The target was a bacterial growth inhibitor.

Target sequence: MMNYEFGDIVLVDFPQSGTSQRKRRPALVVLDIGDADVVLAPITTIERSGQGDCRLRDWSMSGLLKESWVRLAKIACLEKHDISRRLGRLTDYDRSMLTNLWQTLYTFSPKT

Starting nanobody binder, numbered sequentially along the chain: DVQLVESGGGLVQPGGSLRLSCAASGFTFSDYYMGWFRQAPGKEREFIGAITWDGRTTYYADSEQGRFTISRDNSKNTLYLQMNSLRPEDTAVYYCAKLEIGDDTNYIDDVKFYWGQGTLVTVSS

Predicted starting complex, target first:
């Protein structure tokens, strides 16, 4: 069983919204705690500017063929055996941008 | 019909350099990614690298560590591979490829290829 790190970009059969079908696509590894599953964010070629969407500046150094966007608001927990292979890894720049976006998007505030 | 004709192969001594060319016809060359592959005797075809349609971005396989340079001239419908510091293990048939990349595909594994004829490069004393 392979372990991944945040910032790894993998090729995986990812669920499509509104259908039972899956589509092979790149995904960003968000979290791997060492079990049989992994939390992934999908990577799309469709330009996205919504909350939690981030354009990868350095997509060509990360194993991608075109301008690409990560959708941090669309994470899914998938089985590692659905991963075909690792395509590459985020550059330090893109890793920093996604780290900041994640912290903005998923920070829970305590309530009184 | 798509035609890709590689040239520039031949016999070269270790440490030498060679520039391969690929003349393209039958399609709008400047609309497509192009790539180079090679196949050594008894081995599977190996990806060398690819270049975007406009020539601005290149990709190289991890095994290609700065010895090979891909370029293109869209005004001449020609793809190039500059190979330096050649070694005997670089002996192979080198293939030009037109990459058929779908609008929603941003990874190499599901790309379809149209292959050229190949040109033989032999690196030997």
């Amino acid at each position: 069983m392979m372990n991944y790190e945040f910032g790894d970009i993998v090729l995986v059969d990812f669920p499509q919204s509104g259908t039972s079908q899956r589509k092979r696509r790149p995904a960003l590894v968000v979290l791997d705690i060492g079990d049989a599953d992994v939390v992934l964010a999908p990577i799309t070629t469709i330009e996205r500017s919504g909350q939690g969407d981030c354009r990868l500046r350095d997509w060509s150094m990360s194993g991608l063929l075109k301008e690409s966007w990560v959708r941090l608001a669309k994470i899914a927990c998938l089985e590692k055996h659905d991963i075909s292979r690792r395509l590459g890894r985020l550059t330090d720049y893109d890793r920093s941008m996604l780290t900041n976006l994640w912290q903005t998007l998923y920070t829970f505030s305590p309530k009184t | 019909d798509v035609q890709l004709v590689e040239s520039g192969g031949g016999l070269v001594q270790p440490g030498g350099s060679l520039r391969l060319s690929c003349a393209a016809s039958g399609f709008t060359f400047s609309d497509y990614y192009m790539g180079w592959f090679r196949q050594a005797p008894g081995k599977e075809r190996e990806f060398i690298g690819a270049i975007t349609w406009d020539g601005r971005t290149t990709y190289y396989a991890d095994s290609e560590q700065g010895r090979f340079t891909i370029s293109r001239d869209n005004s001449k419908n020609t793809l190039y591979l500059q190979m330096n510091s050649l070694r005997p293990e670089d002996t192979a048939v080198y293939y030009c490829a037109k990459l058929e990349i779908g609008d929603d595909t941003n990874y190499i594994d599901d790309v379809k290829f149209y292959w050229g004829q190949g040109t033989l490069v032999t690196v030997s004393s």

All structures and binding effects described here were computed rather than measured, and would need experimental confirmation.

## Trial 1: Thr52Asn and Thr57Ser

Thr52Asn and Thr57Ser altered the binder's CDR2 loop, where Thr52 had no lasting target contact and Thr57 grazed target Trp59 and Ser60. Per the model, the pair probably left affinity about unchanged, so the starting design remained the reference, the best design so far. Ser57 rested against target Trp59 and binder Ile101 against target Lys66, to no evident benefit.

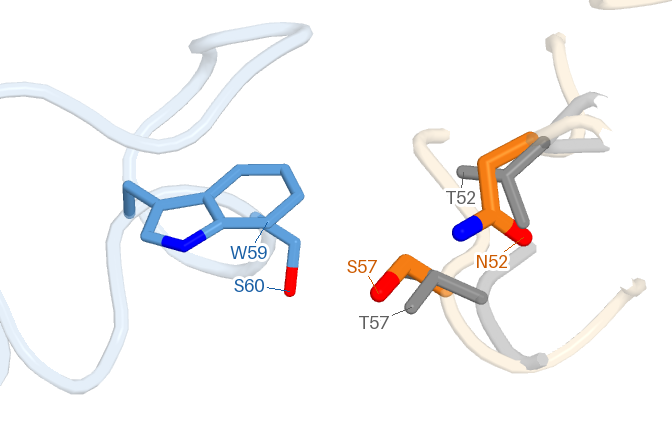
Thr57Ser and Thr52Asn are shown with target Trp59 and Ser60, with old side chains gray, new ones orange and target residues blue. In every panel, a dashed line is a polar contact in that particular model; the text follows the consensus of the predictions, so the two can differ.

## Trial 2: Tyr59Trp and Asp109Glu

Tyr59Trp enlarged a ring that lay against target Leu65 and hydrogen-bonded to the Leu64 backbone. In CDR3, Asp109Glu lengthened an acid that touched target Leu11 and formed a salt bridge with Arg85. Predicted binding was worse than that of the reference. The variant could not be placed reliably, and neither edit could be blamed individually.

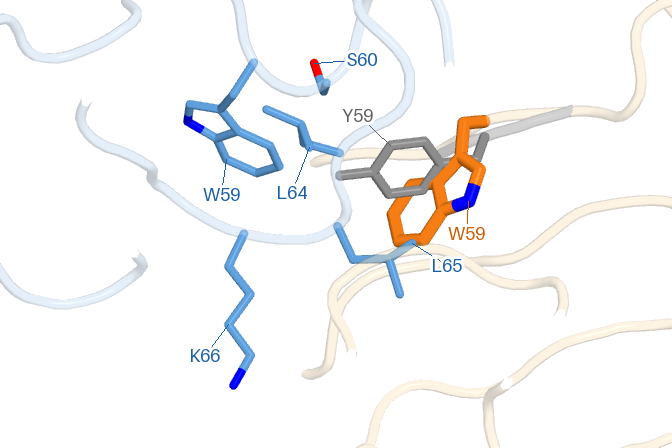
Tyr59Trp is overlaid on the earlier pose, beside target Trp59, Ser60, Leu64, Leu65 and Lys66.

## Trial 3: Asp110Ser

Asp110Ser removed a carboxylate that lay against target Arg24 in a salt bridge. With this edit, the target was expected to be held far more weakly. No dependable pose emerged, but a short, neutral serine cannot replace an ion pair, which suggested that the charge mattered.

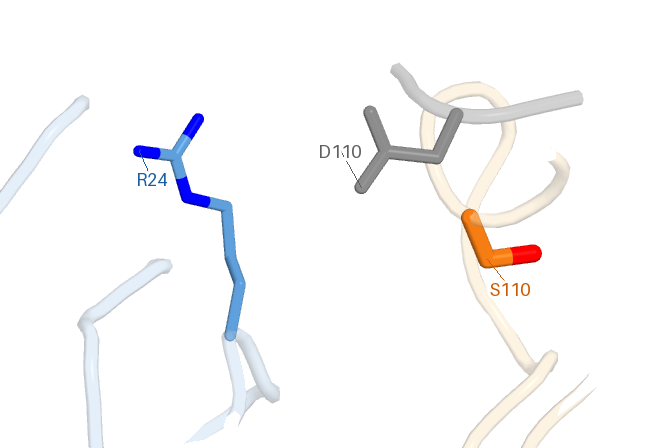
Asp110Ser is shown with target Arg24.

## Trial 4: Leu99Phe and Asp109Glu

Leu99Phe changed a residue without stable target contacts, while Asp109Glu again extended the partner of target Leu11 and Arg85. The predicted outcome was a loss of affinity. The binding geometry was uncertain. Glu109 had now appeared in two losses, but never alone, so its own effect was unknown.

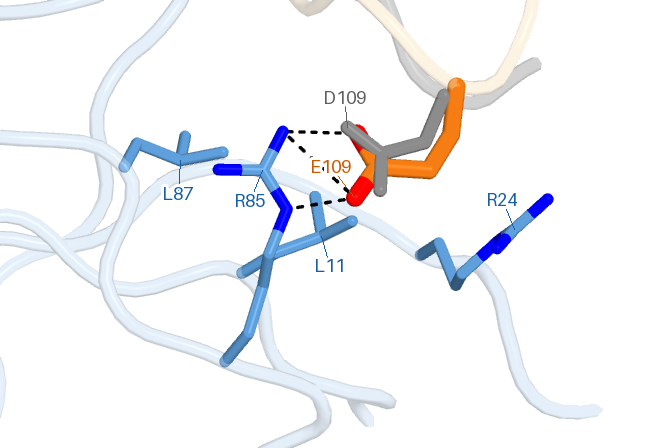
Asp109Glu is shown with target Leu11, Arg24, Arg85 and Leu87.

## Trial 5: Ile101Tyr

Ile101Tyr put an aromatic ring where isoleucine had brushed target Leu65 and Lys66. According to the model, it probably lowered affinity sharply. The new contacts could not be established. Isoleucine's compact, branched shape may have suited this part of the loop more than its light contacts implied.

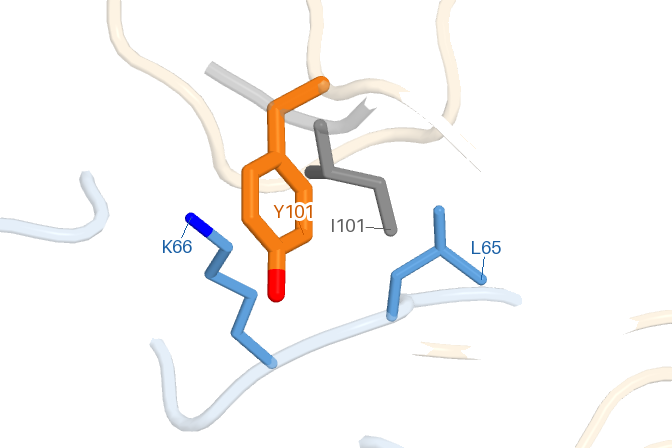
Ile101Tyr is overlaid on the earlier pose, beside target Leu65 and Lys66.

## Trial 6: Thr105Gly

Thr105Gly deleted the side chain of a residue that only skimmed target Thr45 and Lys66. Computed binding fell below that of the reference. There was no trustworthy pose, but glycine frees the backbone whereas threonine restricts it, so the loop may have become less well organized.

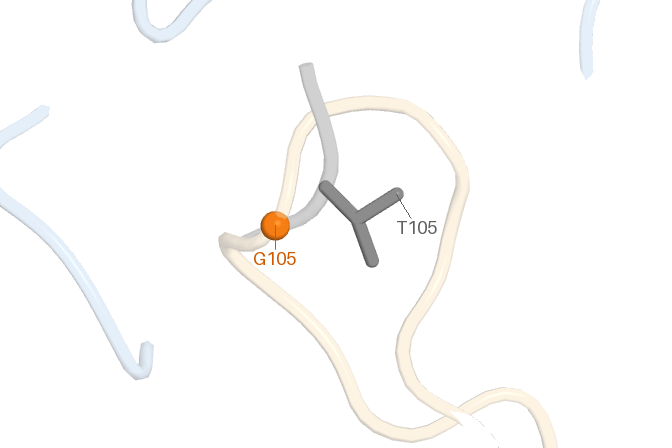
Thr105Gly is shown with no target residue close enough to draw.

## Trial 7: Asn106Leu and Asp109Ile

Asn106Leu and Asp109Ile made two polar positions hydrophobic. Asn106 had nestled among target Pro26, Thr45 and Lys66, hydrogen-bonding to Ser68 and, backbone to backbone, to Leu65; Asp109 had paired with target Arg85. The variant was expected to hold the target much more weakly. Its placement was unresolved, but neither new side chain could form hydrogen bonds or salt bridges, a plausible cost at either site.

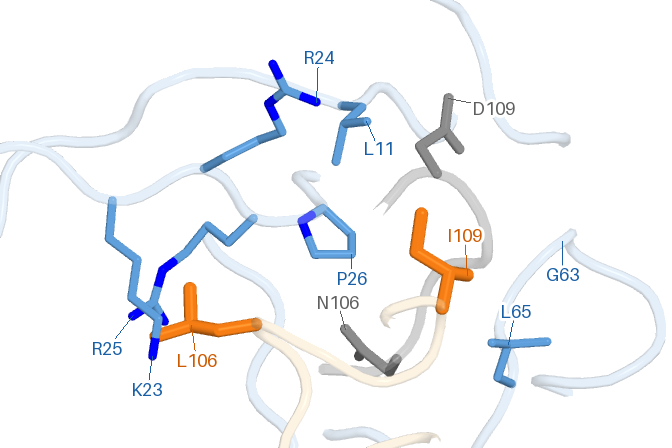
Asn106Leu and Asp109Ile are overlaid on the earlier pose, with target residues including Leu11, Arg24, Pro26 and Leu65.

## Trial 8: Gly102Trp and Asn106Val

Gly102Trp added bulk where the backbone hydrogen-bonded to target Lys66, and Asn106Val replaced the partner of target Ser68. The prediction was a large loss of affinity. With no reliable structure, crowding by tryptophan and the loss of asparagine's polar amide both remained possible causes.

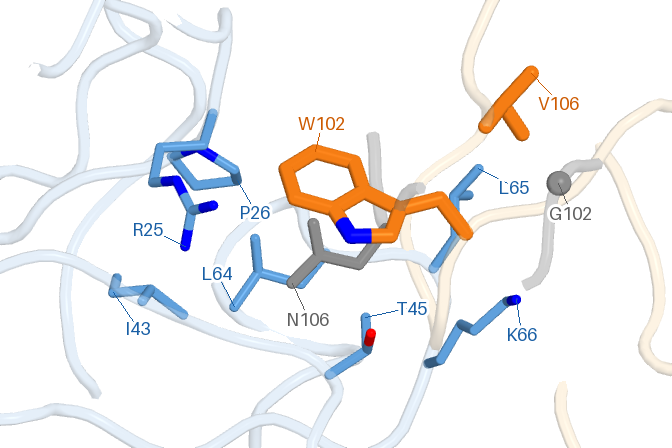
Asn106Val and Gly102Trp are overlaid on the earlier pose, with target residues including Pro26, Thr45, Leu65 and Lys66.

## Trial 9: Gly102Pro and Asp109Glu

Gly102Pro constrained the backbone bonded to target Lys66, and Asp109Glu lengthened the acid facing target Leu11 and Arg85. Per the model, the pair probably boosted affinity, and the variant became the reference.

Pro102 kept the hydrogen bond, Glu109 kept its partners while also reaching target Arg24, and binder Ile101 settled against target Lys66. Proline may have stiffened the loop in a shape that suited the longer acid, although the two contributions were not separated.

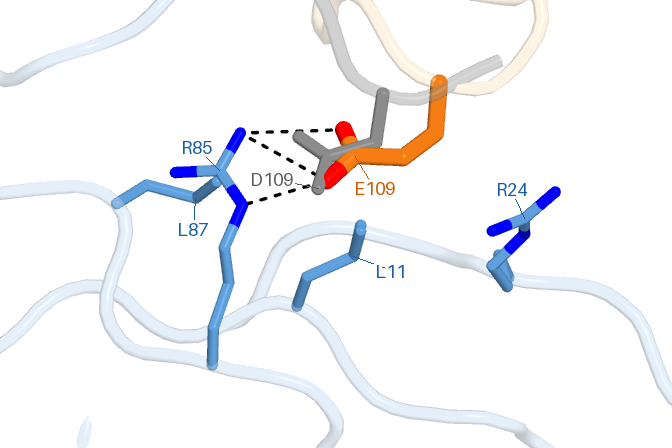
Asp109Glu is shown with target Leu11, Arg24, Arg85 and Leu87.

## Trial 10: Pro102Ser and Asn106Asp

Pro102Ser removed the ring beside target Lys66, while Asn106Asp charged a residue that touched target Pro26 and Thr45 and bonded to Leu65 and Ser68. Modelled binding was far worse than that of the reference. No clear pose was obtained. Serine may have loosened the loop, or aspartate, whose side chain lacks asparagine's hydrogen-bond donor, may have been costly to bury.

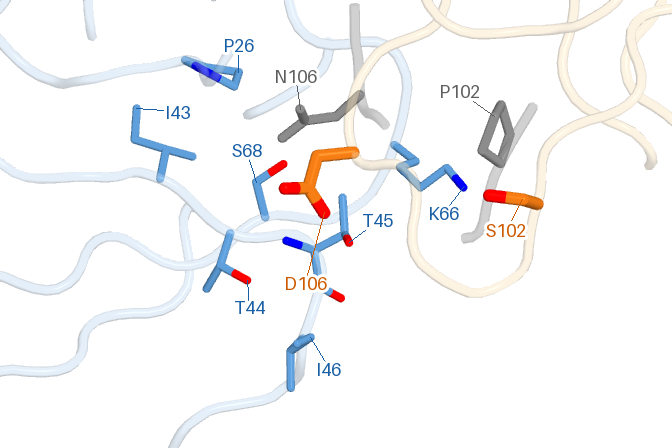
Asn106Asp and Pro102Ser are overlaid on the earlier pose, with target residues including Pro26, Thr45, Lys66 and Ser68.

## Trial 11: Ile108Leu

Ile108Leu moved the branch point of a side chain resting on target Leu65. With this edit, the target was predicted to be held more tightly, and Leu108 entered the reference. It still touched target Leu65, perhaps with a better fit. Nearby, target Lys66 gained a hydrogen bond to the backbone of binder Asp103 and lost one to that of Thr105, suggesting a small loop adjustment.

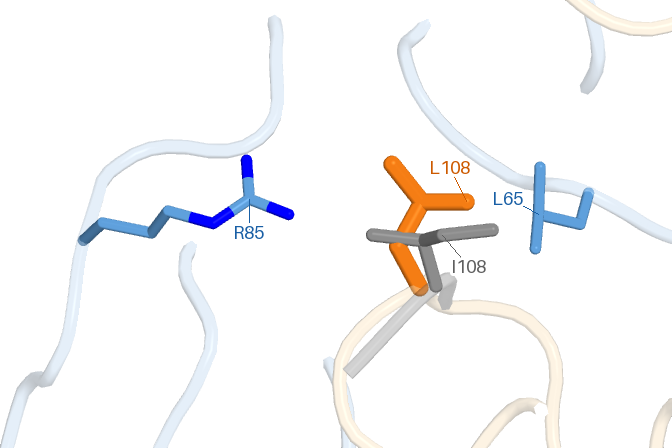
Ile108Leu is shown with target Leu65 and Arg85.

## Trial 12: Tyr59Trp and Thr105Gln

Tyr59Trp replaced a ring that now lay against target Gly63 and Leu65 and bonded to the Gly63 backbone. Thr105Gln lengthened a residue in glancing contact with target Thr45 and Lys66. The computed outcome was a steep loss of affinity. The complex was too uncertain to show which edit was responsible.

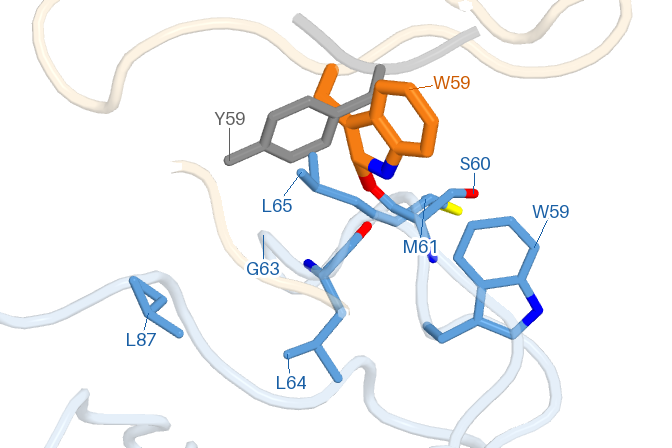
Tyr59Trp is shown with target residues including Trp59, Ser60, Gly63, Leu64 and Leu65.

## Trial 13: Tyr59Trp and Ile101Leu

Tyr59Trp, at the contact with target Gly63 and Leu65, was next combined with Ile101Leu, at the contact with target Lys66. The model indicated that affinity probably dropped greatly.

Yet binder Trp59 touched target Trp59, Ser60, Leu64 and Leu65 and bonded to the Ser60 and Leu64 backbones, while Leu101 met target Leu65 and Lys66. These contacts did not explain the loss: a fuller-looking interface need not be a better one.

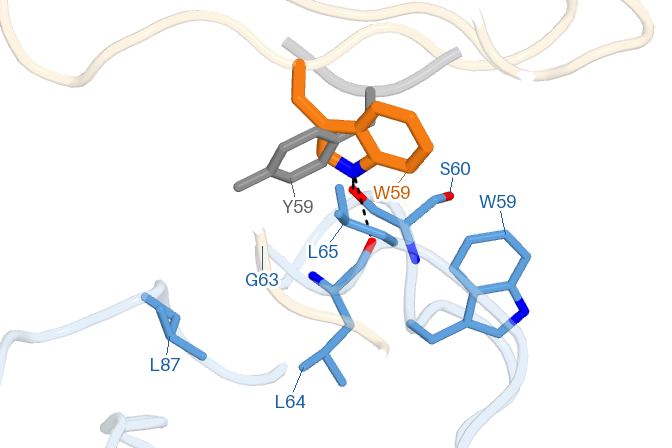
Tyr59Trp is shown with target Trp59, Ser60, Gly63, Leu64, Leu65 and Leu87.

## Trial 14: Pro102Ser and Leu108Asp

Pro102Ser changed the residue bonded to target Lys66, and Leu108Asp put an acid at the contact with target Leu65. Predicted binding was much poorer than that of the reference. The pose was undetermined, but a charge facing leucine would shed water with little compensation, and losing proline may also have hurt.

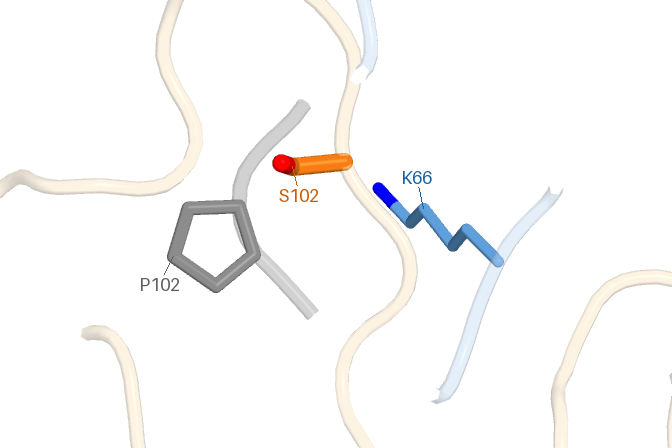
Pro102Ser is overlaid on the earlier pose, beside target Lys66.

## Trial 15: Thr52Asn and Tyr59Trp

Thr52Asn altered a residue that now grazed target Trp59, and Tyr59Trp again replaced the partner of target Gly63 and Leu65. Together they were expected to tighten the hold on the target, and both joined the reference.

Binder Trp59 lay against target Ser60 and Leu65 and hydrogen-bonded to the Leu64 backbone, roles suited to indole's broad face and NH group. Asn52 made no lasting contact, and binder Thr57 lost its packing against target Trp59. Since Tyr59Trp had lost with other partners, Asn52 may have helped accommodate it indirectly.

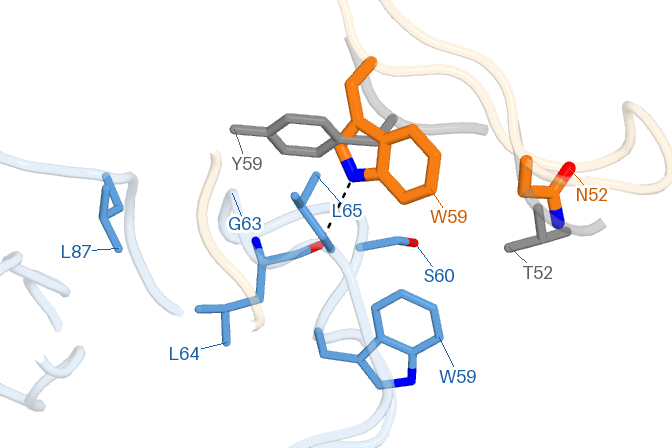
Tyr59Trp and Thr52Asn are shown with target residues including Trp59, Ser60, Leu64 and Leu65.

## Trial 16: Ile101Trp and Glu109Gln

Ile101Trp enlarged the side chain against target Lys66, and Glu109Gln neutralized the acid paired with target Arg85. The predicted result was a large fall in affinity. No credible pose was found. Either excess bulk at position 101, as tyrosine had suggested, or the missing salt bridge could have been responsible.

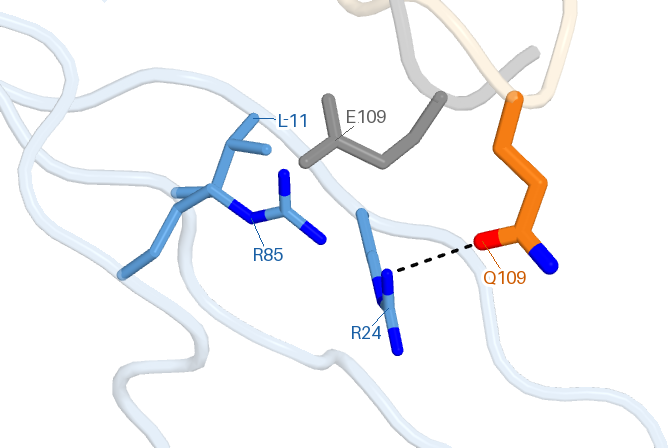
Glu109Gln is shown with target Leu11, Arg24 and Arg85.

## Trial 17: Thr105Gln

Thr105Gln, now made alone, replaced the threonine lightly touching target Thr45 and Lys66. Per the model, it probably lowered affinity. The backbones of binder Gln105 and Asp104 bonded to target Lys66 and Thr45, respectively, but binder Ile101 lost its packing on Lys66. As with glycine, the loop may have missed threonine's shaping influence.

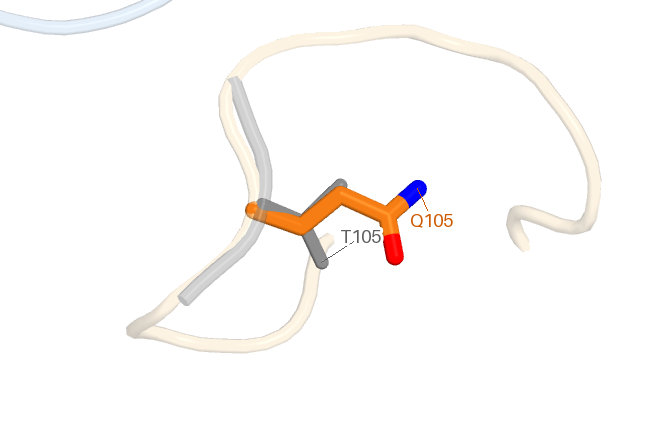
Thr105Gln is shown with no target residue near enough to draw.

## Trial 18: Thr57Ser and Tyr107Arg

Thr57Ser trimmed a residue that brushed target Ser60. Tyr107Arg replaced one that lay across target Leu11, Arg24 and Pro26 and bonded to the Arg24 backbone. Computed binding was far below that of the reference, and the arrangement was uncertain. Arg107 was the likelier cause, though not isolated, because it removed an aromatic surface and brought positive charge to a basic patch.

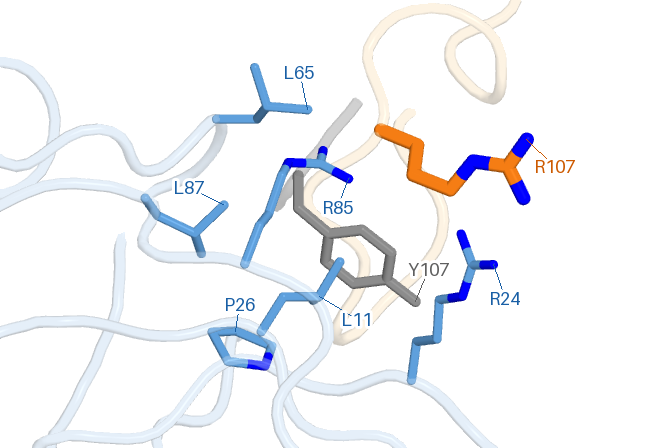
Tyr107Arg is shown with target residues including Leu11, Arg24, Pro26 and Arg85.

## Trial 19: Asp31Ser and Trp53Asp

Asp31Ser in CDR1 and Trp53Asp in CDR2 changed residues without persistent target contacts. The predicted outcome was a gain of affinity, and the variant became the reference. Neither new residue engaged the target steadily, so the contacts left the gain unexplained.

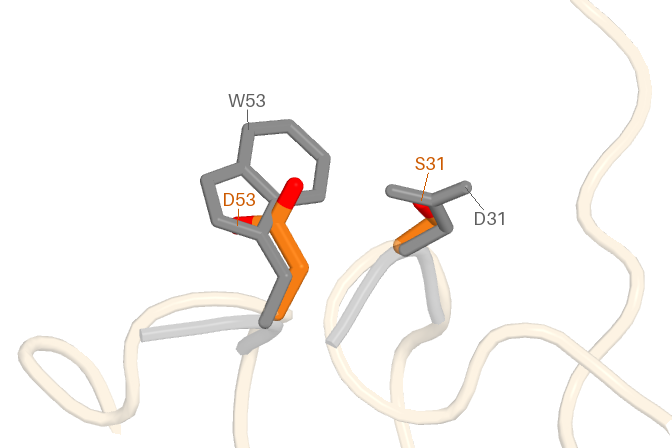
Asp31Ser and Trp53Asp are shown with no target residue close enough to draw.

## What the target wants from a binder

The best design carried Asp31Ser, Thr52Asn, Trp53Asp, Tyr59Trp, Gly102Pro, Ile108Leu and Asp109Glu. Its interface was modelled with confidence, and its predicted binding was far better than that of the starting design.

Final sequence: DVQLVESGGGLVQPGGSLRLSCAASGFTFSSYYMGWFRQAPGKEREFIGAINDDGRTTWYADSEQGRFTISRDNSKNTLYLQMNSLRPEDTAVYYCAKLEIPDDTNYLEDVKFYWGQGTLVTVSS

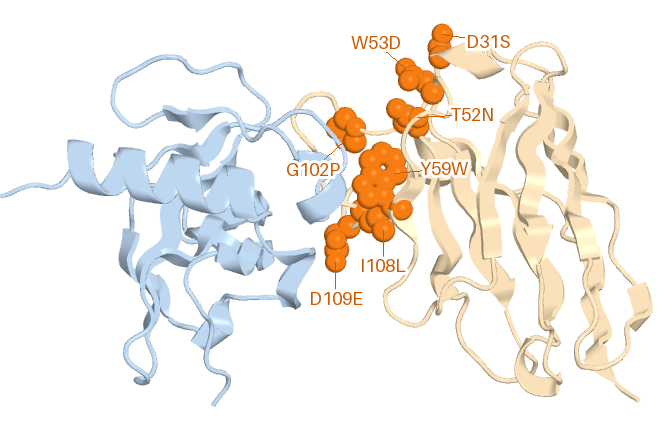
The final complex is shown with the target pale blue, the binder pale orange and the side chains that differ from the start as orange spheres.

The predictions favored an acidic CDR3, with binder Asp104, Glu109 and Asp110 meeting target Lys23, Arg85 and Arg24, respectively; only at Asp110 was charge removal tested alone. Around target Leu65 they favored aromatic or hydrophobic side chains: the binder's unedited Tyr33, Leu108, and Trp59 when accompanied by Asn52. Beside target Pro26, binder Asn106 supplied a neutral amide and Tyr107 an aromatic face. Along target Lys66, the preferred binder residues were compact and conformationally restricted: Ile101, Pro102 and Thr105.

The predictions disfavored designs that neutralized binder position 109 or 110, placed an aromatic ring at 101, replaced Thr105 or Asn106, or put arginine at 107 or aspartate at 108. Much of this evidence came from paired edits, and both Tyr59Trp and Asp109Glu appeared in predicted losses as well as gains, so each is best kept with the partner alongside which it was favored.